# Tuning a nanobody against a helix-turn-helix protein

The target is a DNA-binding helix-turn-helix protein from Aneurinibacillus aneurinilyticus, possibly a single domain of it. The binder is a 124-residue nanobody. Every structure and outcome described here is a model's prediction, and none has been checked by experiment.

Target sequence: MIPLIGKRIRGLRERKNWSQKELESRSGVPQTTISRLENDNSKNGASLNHLQKLADAFGITLNQLLEDEEEPKIA

Starting nanobody: EVQLVESGGGLVQPGGSLRLSCAASGRTLFPTTVGWYRQAPGKGRELVAGIRVLRGSTGYADSVKGRFTISRDNAKNTLYLQMNSLRPEDTAVYYCAFRGYSVRNGYVYRSDYWGQGTLVTVSS

Folding the sequences together gives this model.
Amino acid sequence: MIPLIGKRIRGLRERKNWSQKELESRSGVPQTTISRLENDNSKNGASLNHLQKLADAFGITLNQLLEDEEEPKIA
Amino acid sequence: EVQLVESGGGLVQPGGSLRLSCAASGRTLFPTTVGWYRQAPGKGRELVAGIRVLRGSTGYADSVKGRFTISRDNAKNTLYLQMNSLRPEDTAVYYCAFRGYSVRNGYVYRSDYWGQGTLVTVSS
């Protein structure tokens, strides 16, 4: 089970043709953290500080980063 | 903790109208999407109408477009569904849902909340 935020981050990064290393360079978030967020199979929370840095790198607000692109799922 | 309480369901004739309400209370929540879902007997739960909170945009299932209107009273933290021109196929349990995020100890978590459901029966 992949958190929706991980899919969102990967999608934004890929639309800009950035590697995870490029995103690290632009955001200051370690590549290992980016990889974990994008590919993590657990429901652990994500650091607010890291999410803000990623949003800044993408040129969007934190609320825009957290915005759902899919309909809520049942259970 | 958030509590969602639906009201306004009941028995109505085809062509009639009902207005559903969903009152939210409790701890502060950061919703991204709020909406109404329904589940007819023997079927899965489906989205009926939703609001994207940040953008304010609304969306409707094709089967209800033009007949149902979703609205939100931000001051009262209340979500409404006006259902007009009701049909027997609209018979279902209707649920409200608030979908969003919570923040705990500097970490962000997905938080989704559902009401208990209110029954709408459309029959002669």

Residues are numbered sequentially along each chain, without an antibody numbering scheme.

The starting design leans on CDR3. Its Gly106 and Val108 make backbone-to-backbone hydrogen bonds with target Leu48 and Ala46, respectively, and the Val108 side chain nestles among target Leu48, Leu51 and Leu66. Binder Tyr107 and Tyr109 lie along the target loop from Asn44 to Ser47, while Tyr101 touches target Leu66.

The nanobody also meets the target's acidic C-terminal tail. Binder Arg110 forms a salt bridge with target Asp68, to which Thr32 in CDR1 hydrogen-bonds. In CDR2, Arg55 pairs with target Glu67, and Leu54 rests against target Gln64 and Glu67. Binder Leu47, Thr33 and Arg45 meet the tail at Glu71, Pro72 and Ile74, respectively.

Each variant is built on the running best, initially this design, and compared with it. All mutations are in the nanobody.

## 1. Gly106 to Ala

Computationally, the binder carrying Gly106 to Ala binds comparably to the running best. This CDR3 position hydrogen-bonds to target Leu48 through its backbone, which alanine does just as glycine did. Binder Arg52 gains salt bridges with target Glu67 and Glu71, without any clear benefit. The starting design stays.

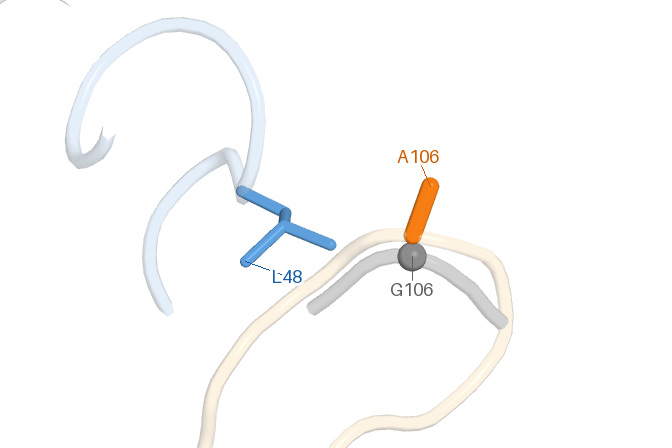
Gly106 to Ala beside target Leu48, with the old side chain in gray, the new one in orange and target residues in blue. Throughout, dashed lines are the polar contacts of just the one model drawn; some don't hold up in repeat predictions, and the text doesn't count them.

## 2. Tyr109 to His and Arg110 to Ser

The predicted outcome for Tyr109 to His with Arg110 to Ser is a loss. In CDR3, the tyrosine covered target Asn44 and Gly45, and the arginine paired with target Asp68. Histidine offers a smaller ring and serine has no charge, so either could be responsible. The variant has no reliably modelled position on the target, and it is dropped.

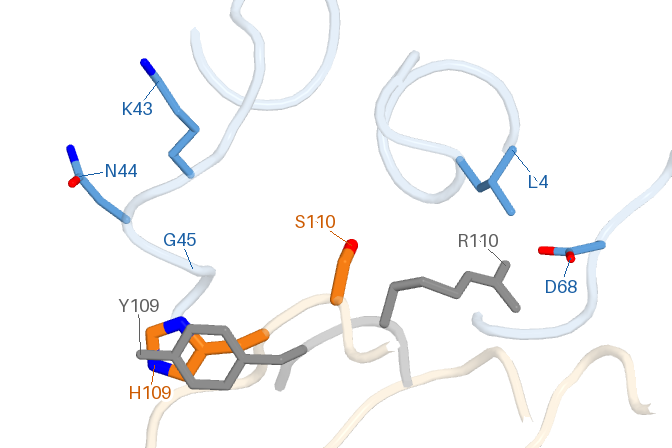
Tyr109 to His and Arg110 to Ser, with target Leu4, Lys43, Asn44, Gly45 and Asp68.

## 3. Thr32 to Ile

For the Thr32 to Ile variant, the predicted strength of binding grows. This CDR1 residue gives up its hydrogen bond to target Asp68 and settles against target Leu66 and Glu67. Covering nonpolar surface is probably worth more here than a polar bond that water can replace. Binder Tyr37 also gains a hydrogen bond to target Glu71, while Thr33 and Leu47 reach target Ile74. This becomes the running best.

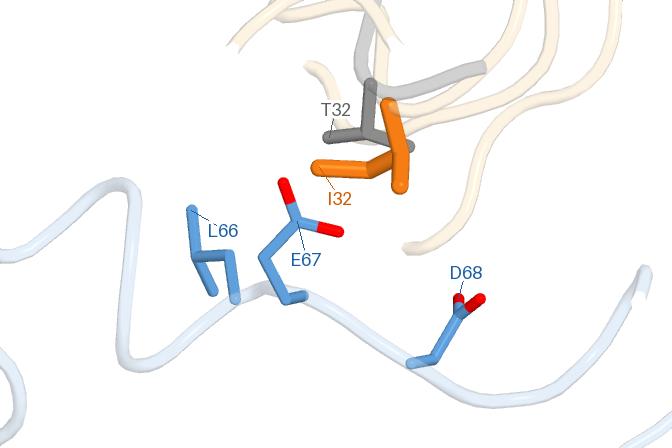
Thr32 to Ile, with target Leu66, Glu67 and Asp68.

## 4. Val108 to His

Val108 to His is predicted to be strongly affinity-reducing. Valine sat against target Leu48 and Leu51 while its backbone bonded to target Ala46. With histidine, the complex can no longer be modelled with confidence. A larger, polar ring is probably a poor match for leucines, which offer its nitrogens no hydrogen-bond partners. Valine stays.

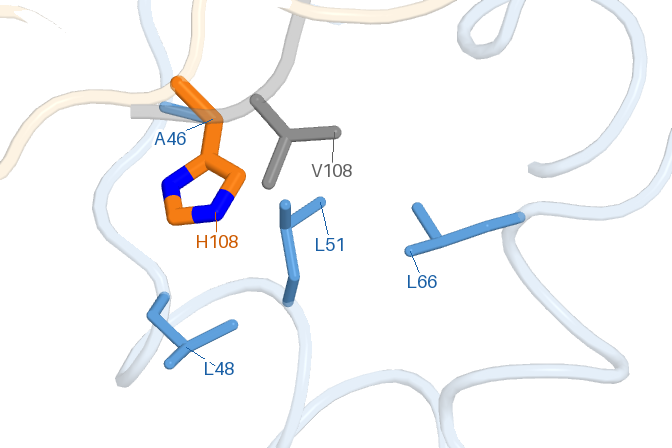
Val108 to His, with target Ala46, Leu48, Leu51 and Leu66.

## 5. Val108 to Phe

Computationally, the binder carrying Val108 to Phe binds less favorably than the running best. Phenylalanine keeps the backbone bond to target Ala46 and the contacts with target Leu48 and Leu51. Binder Phe30 and Tyr101 gain contacts with target Leu66, and Arg110 with target Pro3, while Thr33 loses target Ile74.

The contacts alone do not explain the decline. Together with the histidine result, it suggests that this site prefers a side chain that is compact as well as nonpolar. Valine again stays.

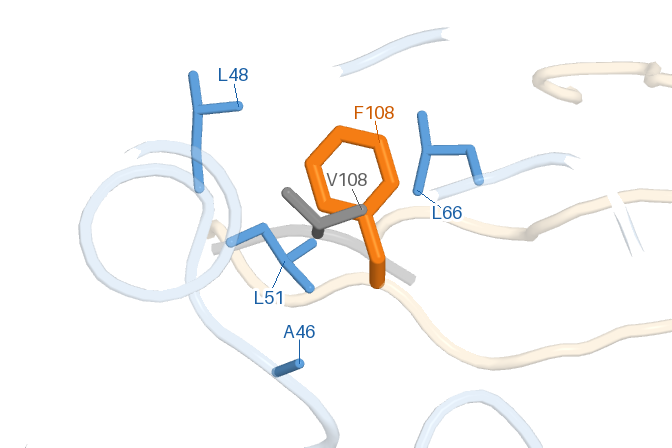
Val108 to Phe, with target Ala46, Leu48, Leu51 and Leu66.

## 6. Ile32 to Asp and Ser57 to Arg

Against the running best, the modelled outcome for Ile32 to Asp with Ser57 to Arg is a loss. Aspartate leaves target Leu66 and Glu67 and hydrogen-bonds to the backbone of target Asp68, bringing like charges close together. In CDR2, position 57 only grazes target Ile74 and Ala75 with either side chain.

Binder Phe30 gains contacts with target Leu62, Asn63 and Leu66, but Tyr37 and Arg55 lose hydrogen bonds to the tail. Repulsion and lost packing at position 32 are plausible causes, though neither mutation is tested alone. Both are discarded.

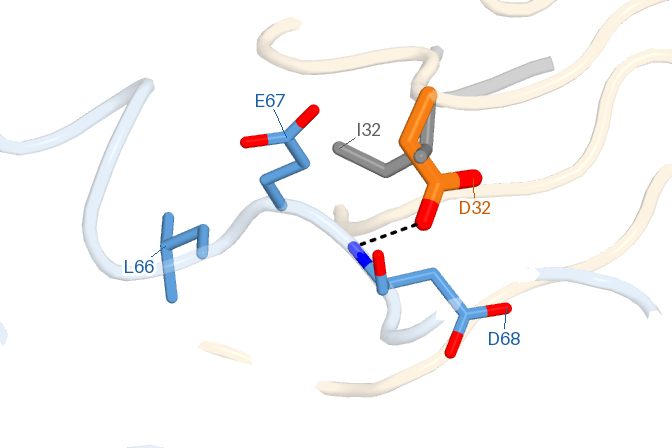
Ile32 to Asp, with target Leu66, Glu67 and Asp68.

## 7. Thr58 to Tyr, Tyr107 to Phe and Tyr109 to Phe

For the variant combining Thr58 to Tyr, Tyr107 to Phe and Tyr109 to Phe, the expected strength of binding shrinks. Position 58 in CDR2 loses its faint touch on target Ile74. Both CDR3 rings remain on the target loop without their hydroxyls, although Phe107 no longer reaches target Gly45.

Binder Thr33 shifts from target Ile74 to Glu71, and Tyr37 and Arg52 lose hydrogen bonds to that glutamate. The cost cannot be assigned to any one mutation, and none is kept.

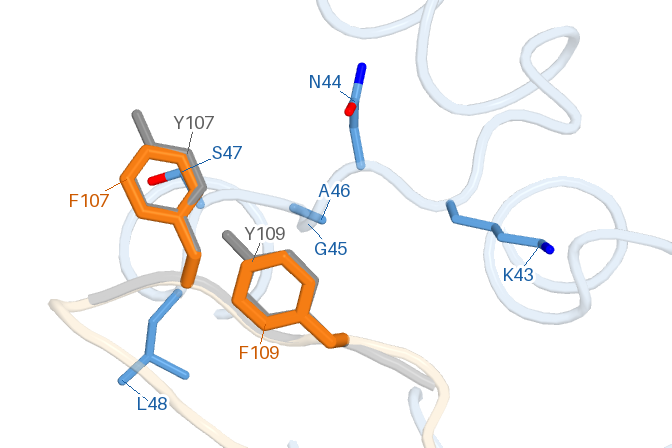
Tyr107 to Phe and Tyr109 to Phe, with the target stretch from Lys43 to Leu48.

## 8. Ser57 to Trp and Tyr107 to Pro

Ser57 to Trp with Tyr107 to Pro is computed to be strongly affinity-reducing. Ser57 was at the fringe of the interface, whereas Tyr107 covered target Gly45, Ala46 and Ser47. Proline removes that aromatic surface and constrains the backbone between residues 106 and 108, both of which bond to the target. This could explain why no dependable binding arrangement emerges, but the bulky tryptophan may contribute. The variant is dropped.

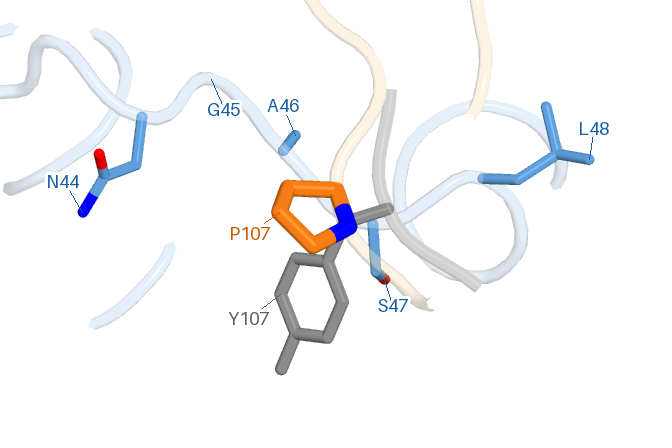
Tyr107 to Pro, with the target stretch from Asn44 to Leu48.

## 9. Gly106 to Asp and Tyr109 to Glu

Computationally, the binder carrying Gly106 to Asp and Tyr109 to Glu falls below the running best. Asp106 keeps the backbone bond to target Leu48, but Glu109 makes no lasting contact where tyrosine covered target Asn44 and Gly45. Binder Phe30 gains target Leu62 and Leu66, while Thr33, Tyr37 and Arg52 lose contacts with the tail. The missing ring is a likely cost, and extra negative charge may also sit poorly near an acidic tail. Neither mutation is retained.

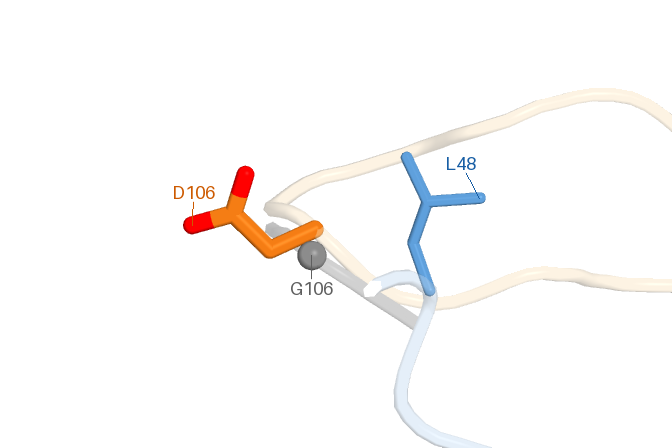
Gly106 to Asp beside target Leu48.

## 10. Arg99 to Leu, Val103 to Pro and Val108 to Leu

The predicted outcome for Arg99 to Leu, Val103 to Pro and Val108 to Leu together is a large loss. All lie in CDR3, and the resulting complex is too uncertain to read. Leu99 cannot make arginine's salt bridge with target Glu71. Proline may reshape the loop where Val103 brushed target Leu48, and Leu108 adds bulk against target Leu48 and Leu51. Any of these could matter, and the running best stands.

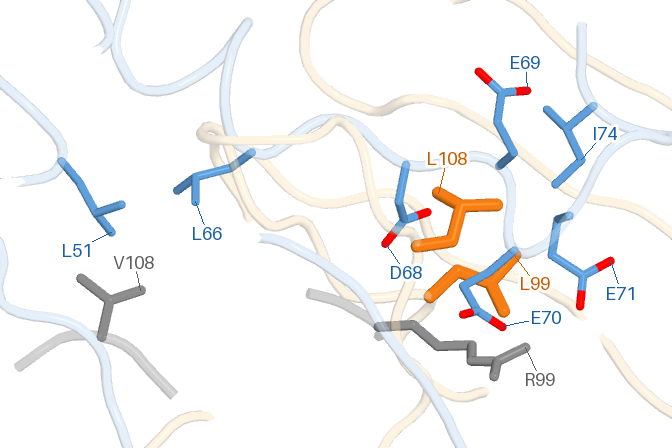
Val108 to Leu and Arg99 to Leu laid onto the earlier design's pose, with target Leu51, Leu66, Asp68 to Glu71, and Ile74.

## 11. Thr33 to Ile, Ile51 to Val and Gly106 to Tyr

With Thr33 to Ile, Ile51 to Val and Gly106 to Tyr, the modelled strength of binding shrinks. Ile33 in CDR1 keeps target Ile74 and adds target Ile2. Position 51 in CDR2 remains marginal, and Tyr106 preserves the backbone bond to target Leu48.

Binder Phe30 gains target Asn63, but Arg52 loses its salt bridge with target Glu67 and, like Tyr37, a hydrogen bond to the tail. Those losses may outweigh the added packing, though their cause is unclear. The variant is set aside.

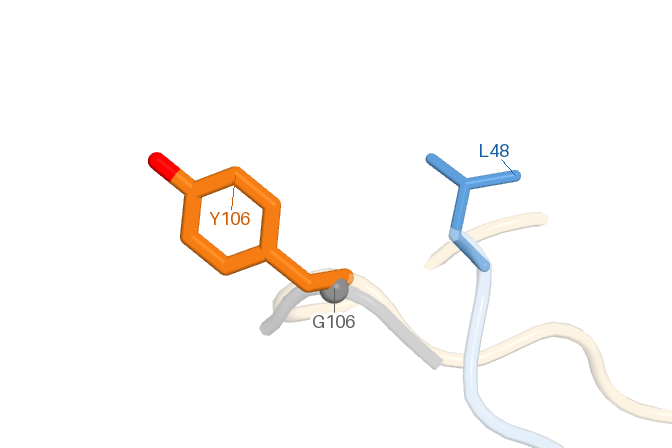
Gly106 to Tyr beside target Leu48.

## 12. Leu29 to Asp, Gly50 to His and Gly106 to Ala

The combination of Leu29 to Asp, Gly50 to His and Gly106 to Ala is predicted to be affinity-enhancing. In CDR2, glycine hardly reached target Ile74, whereas His50 hydrogen-bonds to target Glu71 and rests against target Pro72. Position 29 in CDR1 has no stable contact before or after, and Ala106 keeps the bond to target Leu48.

Binder Phe30 settles onto target Leu62, Asn63 and Leu66, while Thr33, Tyr37 and Leu47 give up contacts with the tail. Since Ala106 alone made little difference earlier, His50 is an appealing explanation, but Asp29 could act indirectly on its neighbor Phe30. All three enter the running best.

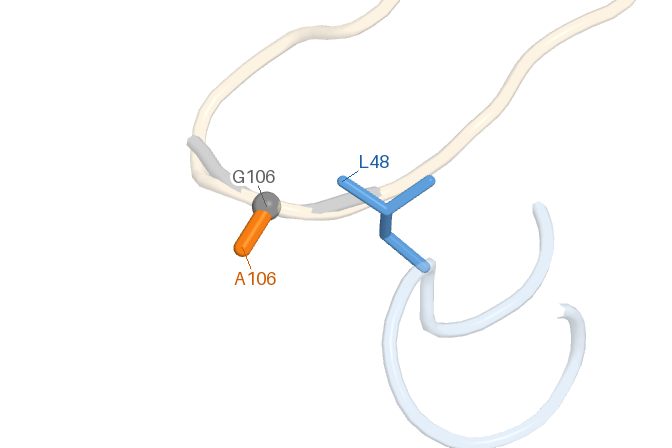
Gly106 to Ala beside target Leu48.

## 13. Arg110 to Met

Computationally, the binder carrying Arg110 to Met binds far less favorably than the running best. Arginine lay against target Leu4 and formed a salt bridge with target Asp68. Methionine keeps Leu4 and adds target Ile2, but has no charge to offer the aspartate. Binder Thr33, Tyr37 and Arg45 also lose contact with the tail. This single mutation suggests that the salt bridge helps hold the tail in place, a job that extra nonpolar contact does not cover. Arginine stays.

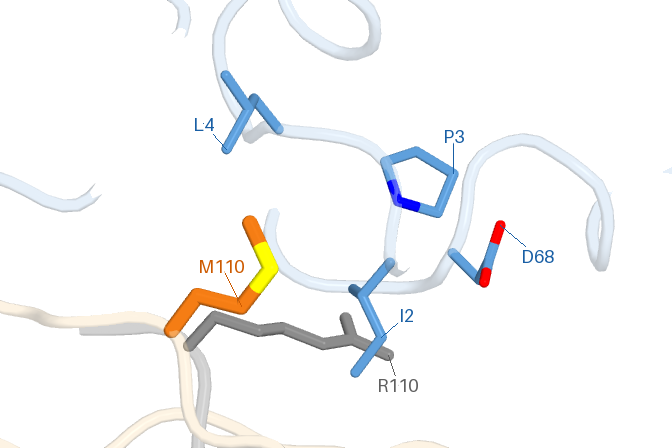
Arg110 to Met, with target Ile2, Pro3, Leu4 and Asp68.

## 14. Ala106 to Leu

The predicted outcome for Ala106 to Leu is a wash. The backbone bond to target Leu48 persists, as it has with every residue tried here, and the longer side chain finds no new partner. Binder Tyr107 gains target Gly45, while Arg45 loses target Ile74. Position 106 appears to work mainly through its backbone, and alanine is retained.

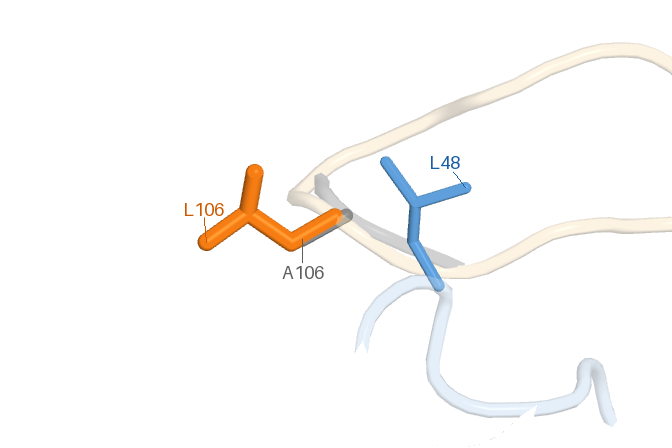
Ala106 to Leu beside target Leu48.

## 15. Arg55 to His and Ser102 to Asn

For the variant with Arg55 to His and Ser102 to Asn, the computed strength of binding grows. Arg55, which began in a salt bridge with target Glu67, only skims it in the running best. The shorter, less flexible histidine hydrogen-bonds to that glutamate. Position 102 in CDR3 makes no lasting contact either way.

Binder Thr33 and His50 lose target Pro72, and Arg99 loses a bond to the backbone of target Lys73. The His55 bond may account for the gain, though an indirect effect of Asn102 is possible. Both are carried forward.

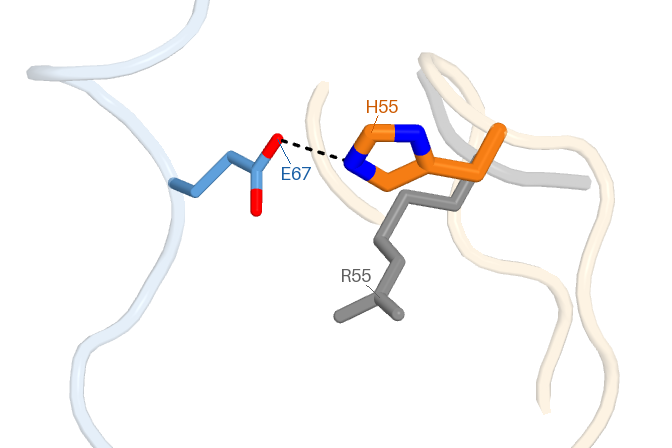
Arg55 to His beside target Glu67.

## 16. Leu54 to Asn and Tyr107 to Ala

Leu54 to Asn with Tyr107 to Ala is expected to be strongly affinity-reducing. In CDR2, leucine lay across target Asn63, Gln64 and Glu67, while asparagine only brushes Asn63 and Glu67. In CDR3, alanine touches target Gly45 but loses the tyrosine's contacts with target Ala46 and Ser47. Packing thins at both sites, which probably explains the drop, although their shares are unknown. Neither mutation is kept.

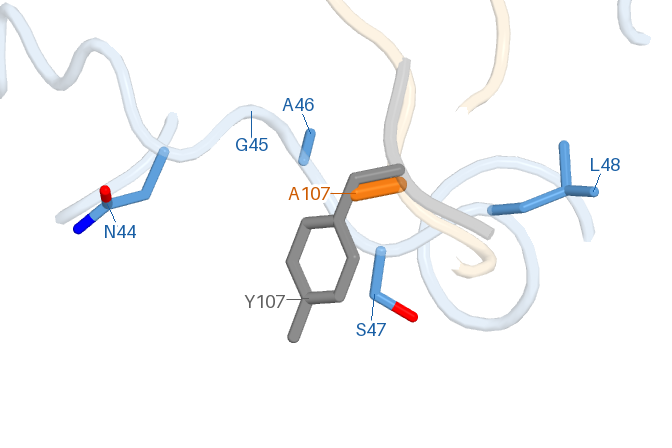
Tyr107 to Ala, with the target stretch from Asn44 to Leu48.

## The best design and what the target wants

The best design overall is variant 15, predicted to bind far better than the start, with a confidently modelled interface. It carries Leu29 to Asp, Thr32 to Ile, Gly50 to His, Arg55 to His, Ser102 to Asn and Gly106 to Ala.

Final nanobody: EVQLVESGGGLVQPGGSLRLSCAASGRTDFPITVGWYRQAPGKGRELVAHIRVLHGSTGYADSVKGRFTISRDNAKNTLYLQMNSLRPEDTAVYYCAFRGYNVRNAYVYRSDYWGQGTLVTVSS

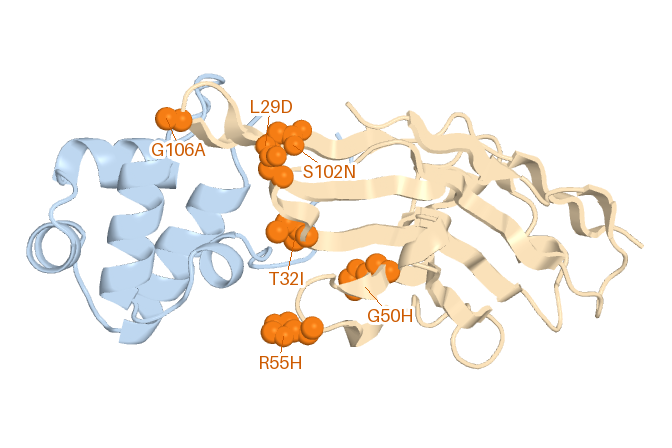
The final complex, with the target in pale blue, the nanobody in pale orange and side chains that differ from the start as orange spheres.

The predictions favor a CDR3 that pairs its backbone with target Ala46 and Leu48. Binder position 106 tolerates glycine, alanine or leucine, while position 108 does best with compact valine against target Leu48 and Leu51. The flanking Tyr107 and Tyr109 cover target Asn44 to Ser47 and are worth keeping, although they were only ever changed in combination with other residues.

Around target Leu62 to Glu67, the predictions favor nonpolar cover from binder Phe30, Ile32, Leu54 and Tyr101, with isoleucine's benefit shown on its own. The acidic tail calls for complementary partners: above all binder Arg110 for target Asp68, and probably His55 for target Glu67 and His50 for target Glu71. Binder Tyr37, Arg45 and Trp114 offer framework surface for target Ile74.

The predictions argue most directly against a ring at position 108 and against removing the charge at 110. With less certainty, they also discourage acidic residues at 32 or 109, proline within CDR3, and smaller side chains at 54 and 107.